Target, a kinesin light chain from Pleosporales (possibly a single domain of it): MANLASTYRNQGRLKESEELEVQVMETSKRVLTNEHPDTLTSMANLAFTLQSQARHEEALALMERCFQLRELVLGKQHPNTQSSLNTLSDWRAECE

Starting binder, a nanobody: EVQLVESGGGLVQAGGSLRLSCVASGIPFSSNVLAWYRQPPGNERDWVATISRRSTSYADSVKGRFTVSRDNAKNTLYLQMNSLEPEDTATYYCWDINELIWGQGTLVTVSS

A model of the two together, with the target as the first chain:
């Protein structure tokens, strides 16, 4: 399901990608919790799809939550935590 | 403890109007990014509309017919749905993106 969503995104089928990514995120949340690294990856993937649809404020809100949880769970120096921080910095600059 | 509760769904004839509400308890909405999604029978959740502190946005299929708004004093998100069509039949969910919380849904059925 996550692989199909990534394929849809690469094909520019962003609505279909979003639909699957919401399903993946909600399933992962129920099975693994919000704090599980796989759930955090699904949040990031959905945020990228939202950003690609020019839904910038939604993408920012979701990535900020992802960053906060990554910082808590993985620590400030973890590559995934830094990736979220760098992505937020880039997206905030784009909205200005 | 934090909950979103949708209401206002029901049966309506094509061309009609409904106003959906989503009330938050446990925390204020204040600056949160809030969205409506809908799930037609047998299908995935589709994005409908989003409201942030400064802007609103809509899916192409509902532009000009649906209006999202909020009342921060009442901790309530609204979706005004006009010119309803049978393809708008779905369970409508509200989502607080900042808190990652969905409501339980309210069913809208549009008859032809």
């Amino acid at each position: 399901m996550a692989n199909l969503a990534s394929t849809y995104r690469n094909q520019g089928r962003l609505k279909e990608s979003e639909e699957l990514e919401v399903q993946v995120m909600e399933t992962s949340k129920r099975v693994l919790t919000n704090e599980h690294p796989d759930t955090l990856t699904s949040m990031a993937n959905l945020a990228f799809t939202l950003q690609s649809q020019a839904r910038h404020e939604e993408a920012l809100a979701l990535m900020e939550r992802c960053f906060q949880l990554r910082e808590l769970v993985l620590g400030k120096q973890h590559p995934n935590t830094q990736s979220s921080l760098n992505t937020l910095s880039d997206w905030r600059a784009e909205c200005e | 403890e934090v909950q979103l509760v949708e209401s206002g769904g029901g049966l309506v004839q094509a061309g009609g109007s409904l106003r959906l509400s989503c009330v938050a308890s446990g925390i204020p909405f204040s600056s949160n990014v809030l969205a409506w999604y809908r799930q037609p029978p047998g299908n995935e959740r589709d994005w409908v509309a989003t409201i942030s502190r400064r802007s609103t946005s809509y899916a192409d299929s509902v532009k000009g017919r649906f209006t999202v708004s909020r009342d921060n004093a009442k901790n309530t998100l609204y979706l005004q749905m006009n010119s309803l069509e049978p393809e708008d039949t779905a369970t409508y969910y509200c989502w607080d993106i900042n808190e990652l919380i969905w409501g339980q849904g309210t069913l809208v059925t549009v008859s032809s």

The site is mostly helical, mixing acidic target residues (Glu18, Glu19, Glu26, Glu57, Glu58), basic ones (Lys29, Arg55, Arg65) and nonpolar ones (Val22, Met25, Met43, Ala61, Leu62). Numbering is sequential along each chain.

Nothing here is assayed: all structures and binding effects are model predictions. Each step alters the reference, meaning the best binder so far.

## Step 1

Problem: What does Thr50Arg+Trp95Tyr, in CDR2 and CDR3, do?

Solution: It is predicted to diminish binding greatly. Binder Thr50 hydrogen-bonds to target Glu58, and binder Trp95 rests against target Met25 and Leu46. The variant cannot be placed reliably; arginine may be too long despite its complementary charge, and tyrosine may cover less nonpolar surface.

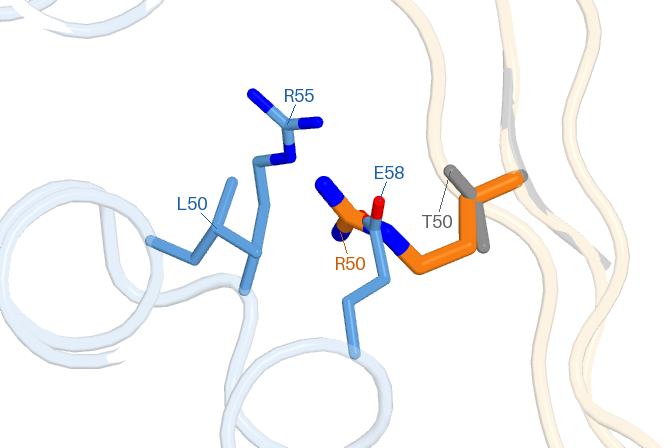
Thr50Arg overlaid on the reference pose, old side chain gray and new orange, with target Leu50, Arg55 and Glu58 in blue. Each close-up shows one of several predicted models, with close polar atoms joined by dashes; only those that persist from model to model count as bonds in the text.

## Step 2

Problem: How does Arg54Gln+Ile97Val, in the same loops, fare?

Solution: Predicted affinity decreases, and the pose is uncertain. Binder Arg54 only grazes target Glu57, while binder Ile97 nestles against target Glu58, Ala61 and Leu62. Losing either a positive charge or a methyl group could matter.

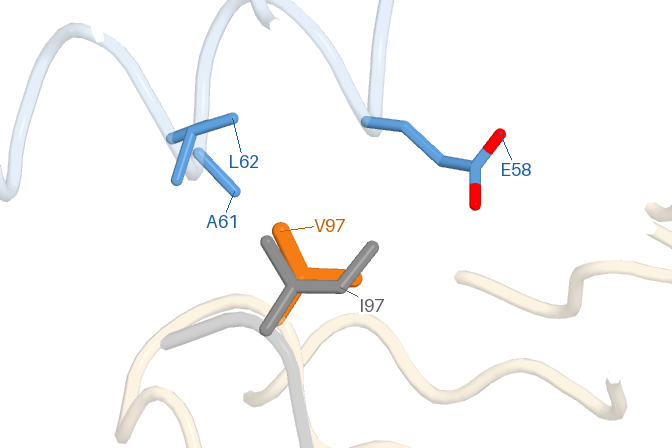
Ile97Val with target Glu58, Ala61 and Leu62.

## Step 3

Problem: And if the pair is Thr50Gln+Ile97Val?

Solution: Predicted affinity decreases sharply, with no dependable pose. Since the valine is shared with step 2, the steeper drop suggests that glutamine poorly replaces threonine beside target Glu58.

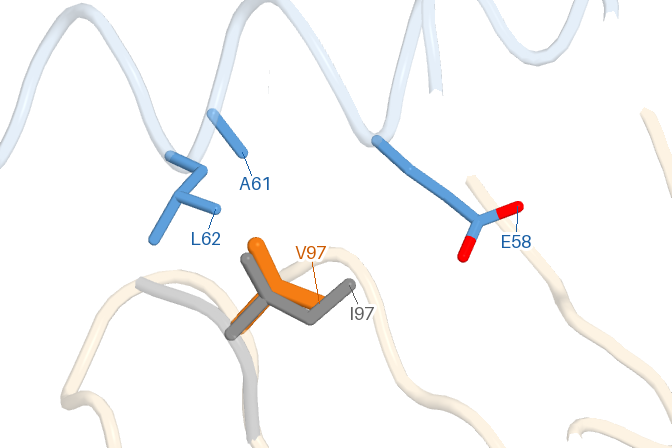
Ile97Val overlaid on the reference pose, with target Glu58, Ala61 and Leu62.

## Step 4

Problem: What follows from Arg54Ser+Ser55Gln, both in CDR2?

Solution: Predicted affinity is essentially unchanged, and the reference stays. Binder Ser54 makes no lasting contact, and position 55 trades a hydrogen bond to target Glu57 for a glancing touch. That bond appears dispensable.

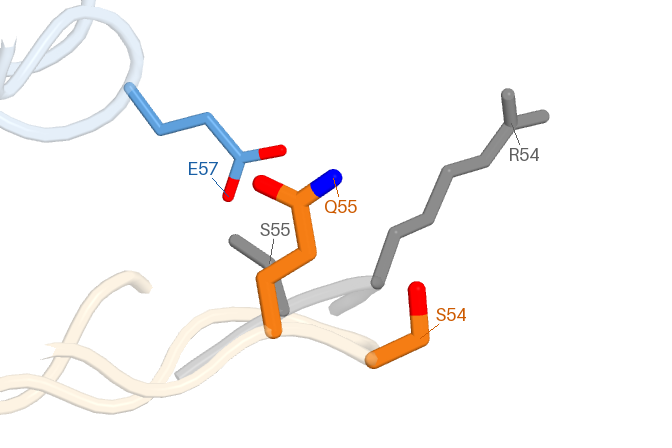
Arg54Ser+Ser55Gln with target Glu57.

## Step 5

Problem: Within CDR3, what about Trp95Arg+Leu100Tyr?

Solution: This is expected to be a much weaker binder. Binder Leu100 lies against target Met43 and Arg65, its backbone bonded to target Lys29. The new contacts are unresolved, but replacing tryptophan with a charge beside target Met25 and Leu46 is plausibly costly.

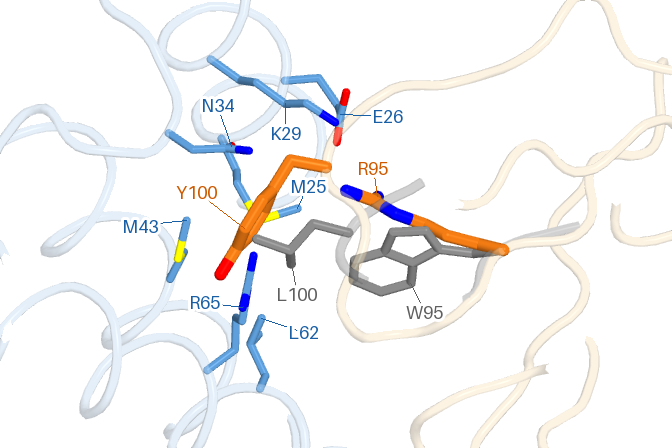
Trp95Arg+Leu100Tyr overlaid on the reference pose, with target Met25, Lys29, Met43 and Arg65.

## Step 6

Problem: How do the smaller CDR2 side chains of Thr50Ala+Arg54Ser perform?

Solution: They are expected to reduce affinity greatly, and no trustworthy pose emerges. Arg54Ser is tolerated in step 4's pair, so suspicion falls on alanine, which lacks threonine's hydroxyl for bonding to target Glu58.

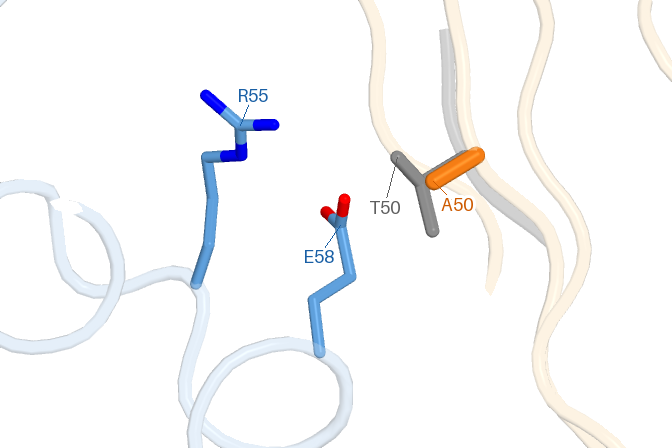
Thr50Ala with target Arg55 and Glu58.

## Step 7

Problem: What happens when Ile97Phe+Leu100Trp brings aromatic rings into CDR3?

Solution: The pair is predicted to boost binding and enters the reference. Binder Phe97 keeps target Glu58 and Leu62, exchanging Ala61 for Leu50. Binder Trp100 retains leucine's contacts and adds target Leu40, Leu62, Cys66 and Leu69. That wider nonpolar coverage probably helps, though neither substitution is tested alone. Binder Asn98 also gains a backbone hydrogen bond to target Arg65.

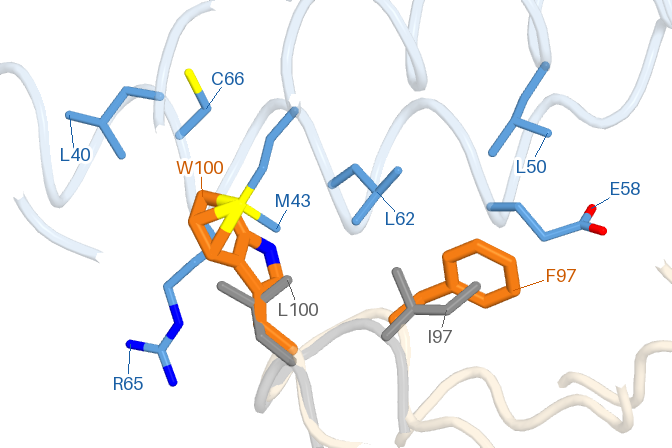
Ile97Phe+Leu100Trp with target Leu40, Met43, Leu50, Leu62 and Cys66.

## Step 8

Problem: Where does Ser57Gly+Asn98Asp, in CDR2 and CDR3, lead?

Solution: Predicted affinity decreases steeply, leaving the pose in doubt. Binder Ser57 only brushes target Glu58, and binder Asn98 bonds to target Arg65 through backbone, which aspartate also has. These contacts do not explain the loss.

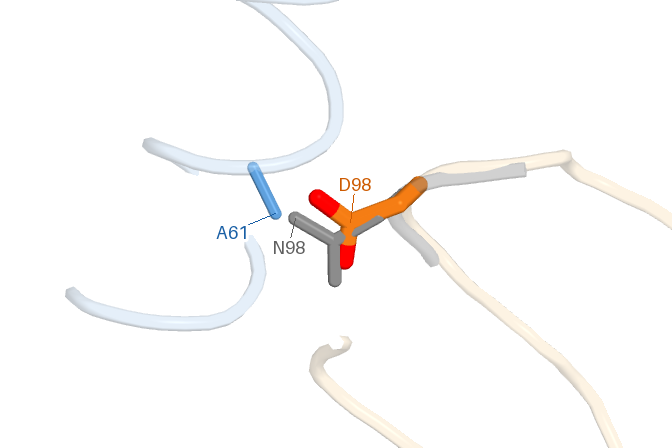
Asn98Asp with target Ala61.

## Step 9

Problem: What would you expect of Val33Tyr+Phe97Lys, in CDR1 and CDR3?

Solution: It is predicted to diminish binding severely. Binder Val33 fits against target Glu57, Glu58 and Ala61, where tyrosine may be too bulky. Lysine may suit target Leu50 and Leu62 less than phenylalanine does. No reliable pose confirms either idea.

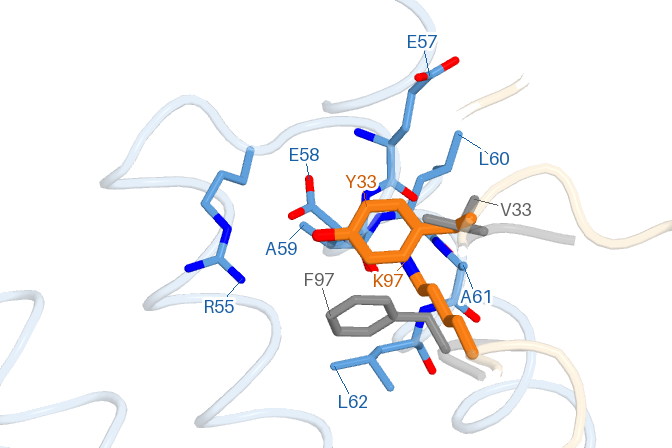
Val33Tyr+Phe97Lys overlaid on the reference pose, with target Glu57, Glu58, Ala61 and Leu62.

## Step 10

Problem: How does CDR2 respond to Ser52Thr+Ser55Asp?

Solution: Predicted affinity increases, and both substitutions carry forward. The two serines hydrogen-bond to target Glu57; now binder Thr52 leans against it and binder Asp55 puts a like charge nearby. Binder Tyr37 also gains packing against target Glu18. Added packing may outweigh the repulsion, but the contacts give no clear explanation.

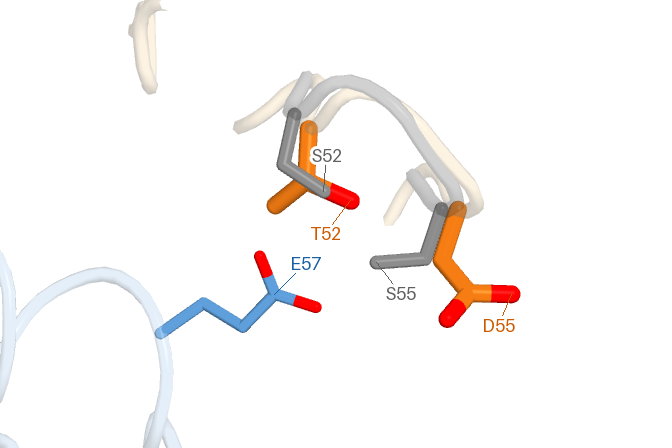
Ser52Thr+Ser55Asp with target Glu57.

## Step 11

Problem: What comes of Thr52His+Asn98Ser, in CDR2 and CDR3?

Solution: A far weaker binder is expected, with no settled pose. Binder Asn98 by now only skims target Ala61 and Arg65, so the likelier cause is histidine's ring fitting poorly where threonine meets target Glu57.

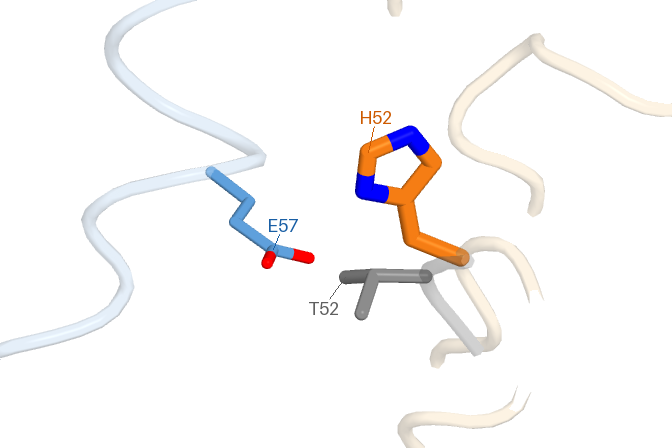
Thr52His with target Glu57.

## Step 12

Problem: Ser30Gly+Phe97Ile alters CDR1 and restores a starting CDR3 residue. Which way does it go?

Solution: It is expected to enhance affinity and becomes the reference. Binder Phe97 at this point touches only target Leu50 and Glu58, whereas isoleucine meets Glu58, Ala61 and Leu62. Binder Trp95 also reaches target Leu62. The branched chain may fit this helix better, although glycine could contribute through loop shape; position 30 has no stable target contact before or after.

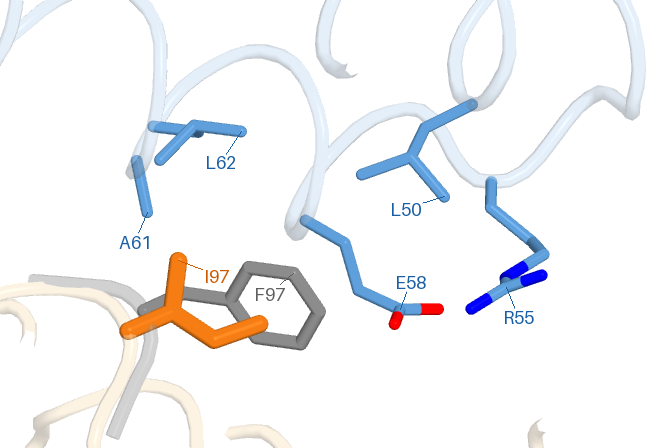
Phe97Ile with target Leu50, Glu58, Ala61 and Leu62.

## Step 13

Problem: What does Asn98Phe+Trp100Thr do in CDR3?

Solution: Predicted affinity decreases greatly. Binder Trp100 spans target Met25, Lys29, Asn34, Thr39, Met43 and Leu69, a surface threonine is probably too small to cover. With the pose uncertain, crowding by phenylalanine is also possible.

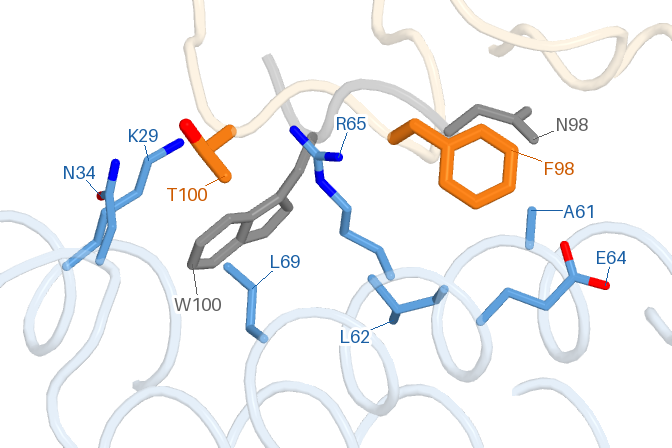
Asn98Phe+Trp100Thr overlaid on the reference pose, with target Lys29, Asn34, Ala61, Arg65 and Leu69.

## Step 14

Problem: And Asn98His+Trp100Leu, at the same positions?

Solution: This too is predicted to diminish binding greatly, without a credible pose. Leucine is the starting residue and is nonpolar, so tryptophan's breadth may be what counts, though histidine could share the blame.

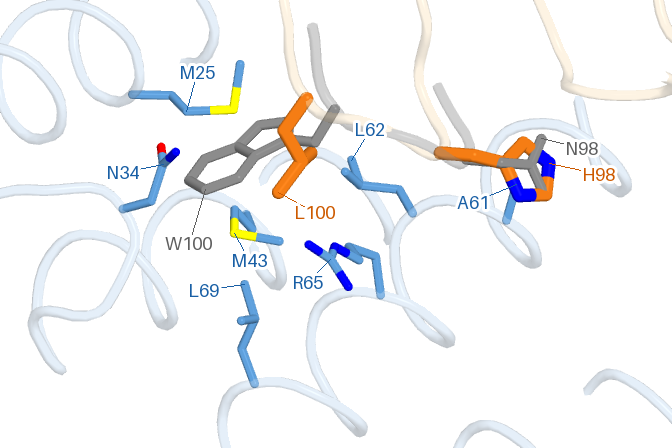
Asn98His+Trp100Leu with target Met25, Met43, Ala61, Arg65 and Leu69.

## Step 15

Problem: How does Thr50Glu+Ser57Thr, in CDR2, compare?

Solution: It is expected to reduce affinity sharply. The variant's placement is unclear, but glutamate would plausibly turn a hydrogen bond with target Glu58 into repulsion. Binder Ser57 has little contact to lose.

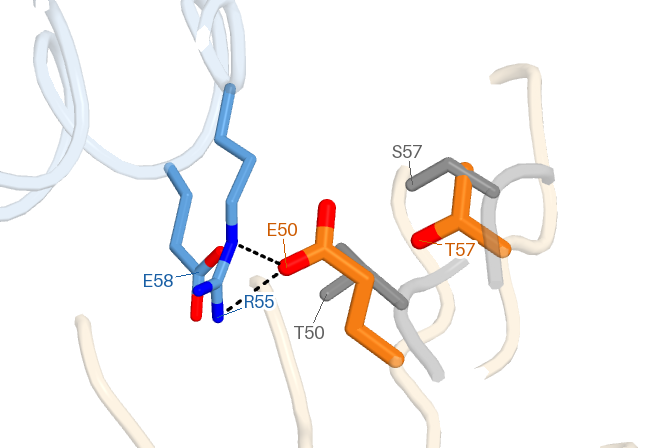
Thr50Glu+Ser57Thr with target Arg55 and Glu58.

## Step 16

Problem: What results from Thr50Gln+Ile97Glu, across CDR2 and CDR3?

Solution: Predicted affinity decreases by a wide margin, and the new contacts cannot be read. Glutamine may disrupt the bond to target Glu58, while glutamate would put negative charge beside that acid and the nonpolar target Ala61 and Leu62.

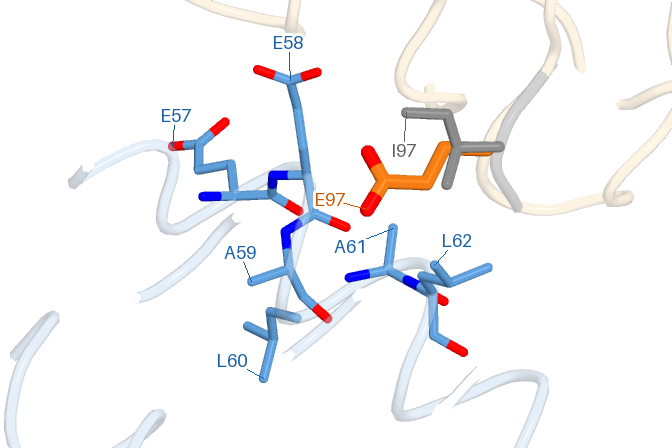
Ile97Glu overlaid on the reference pose, with target Glu58, Ala61 and Leu62.

## Step 17

Problem: What about Val33His+Thr50Lys, in CDR1 and CDR2?

Solution: This is expected to be a much weaker binder, with no firm pose. Both original residues are small, branched and close against target Glu58, suggesting that fit matters more here than an opposite charge.

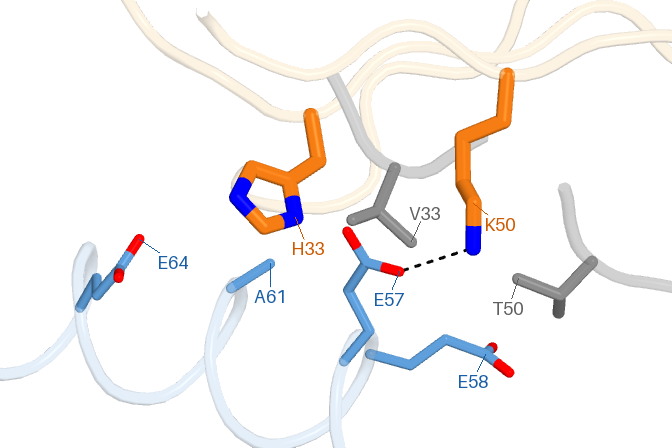
Val33His+Thr50Lys with target Glu57, Glu58, Ala61 and Glu64.

## What the predictions favor

The best design, from step 12, carries Ser30Gly+Ser52Thr+Ser55Asp+Leu100Trp and is expected to be a much stronger binder than the start.

Its sequence: EVQLVESGGGLVQAGGSLRLSCVASGIPFGSNVLAWYRQPPGNERDWVATITRRDTSYADSVKGRFTVSRDNAKNTLYLQMNSLEPEDTATYYCWDINEWIWGQGTLVTVSS

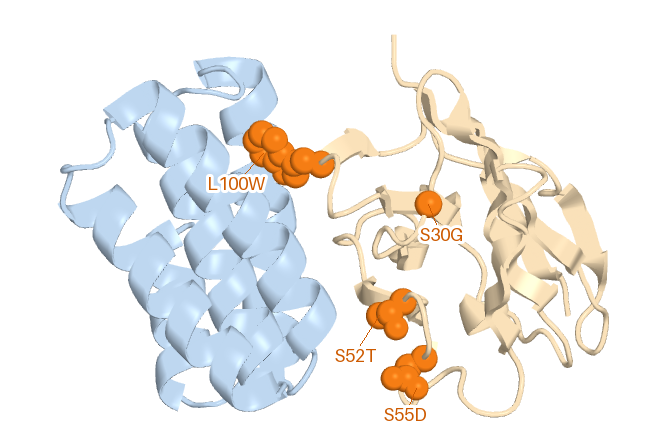
The final complex, target pale blue and binder pale orange, with side chains that differ from the start as orange spheres.

The final interface is confidently modelled, though paired substitutions make each positional preference an inference. In CDR3, the predictions favor nonpolar coverage: binder Trp95 on target Met25 and Leu62, binder Ile97 on target Ala61 and Leu62, and the broad binder Trp100 reaching target Met43 and Leu69. Alongside, binder Glu99 forms a salt bridge with target Arg65.

Around target Glu57 and Glu58, they favor the binder's compact Val33, Thr50 and Thr52, with both threonines hydrogen-bonding in the final model. Binder positions 54 and 55 appear more forgiving. The framework's aromatic Tyr37, Trp47 and Trp102, never varied, together engage target Glu18, Val22, Glu26 and Arg55.

The predictions disfavor pairs that replace binder Thr50 or either CDR3 tryptophan, put rings at 33 or 52, place a charge at 97, or alter Asn98. Even beside the target's acids, close fit appears to matter more than added positive charge.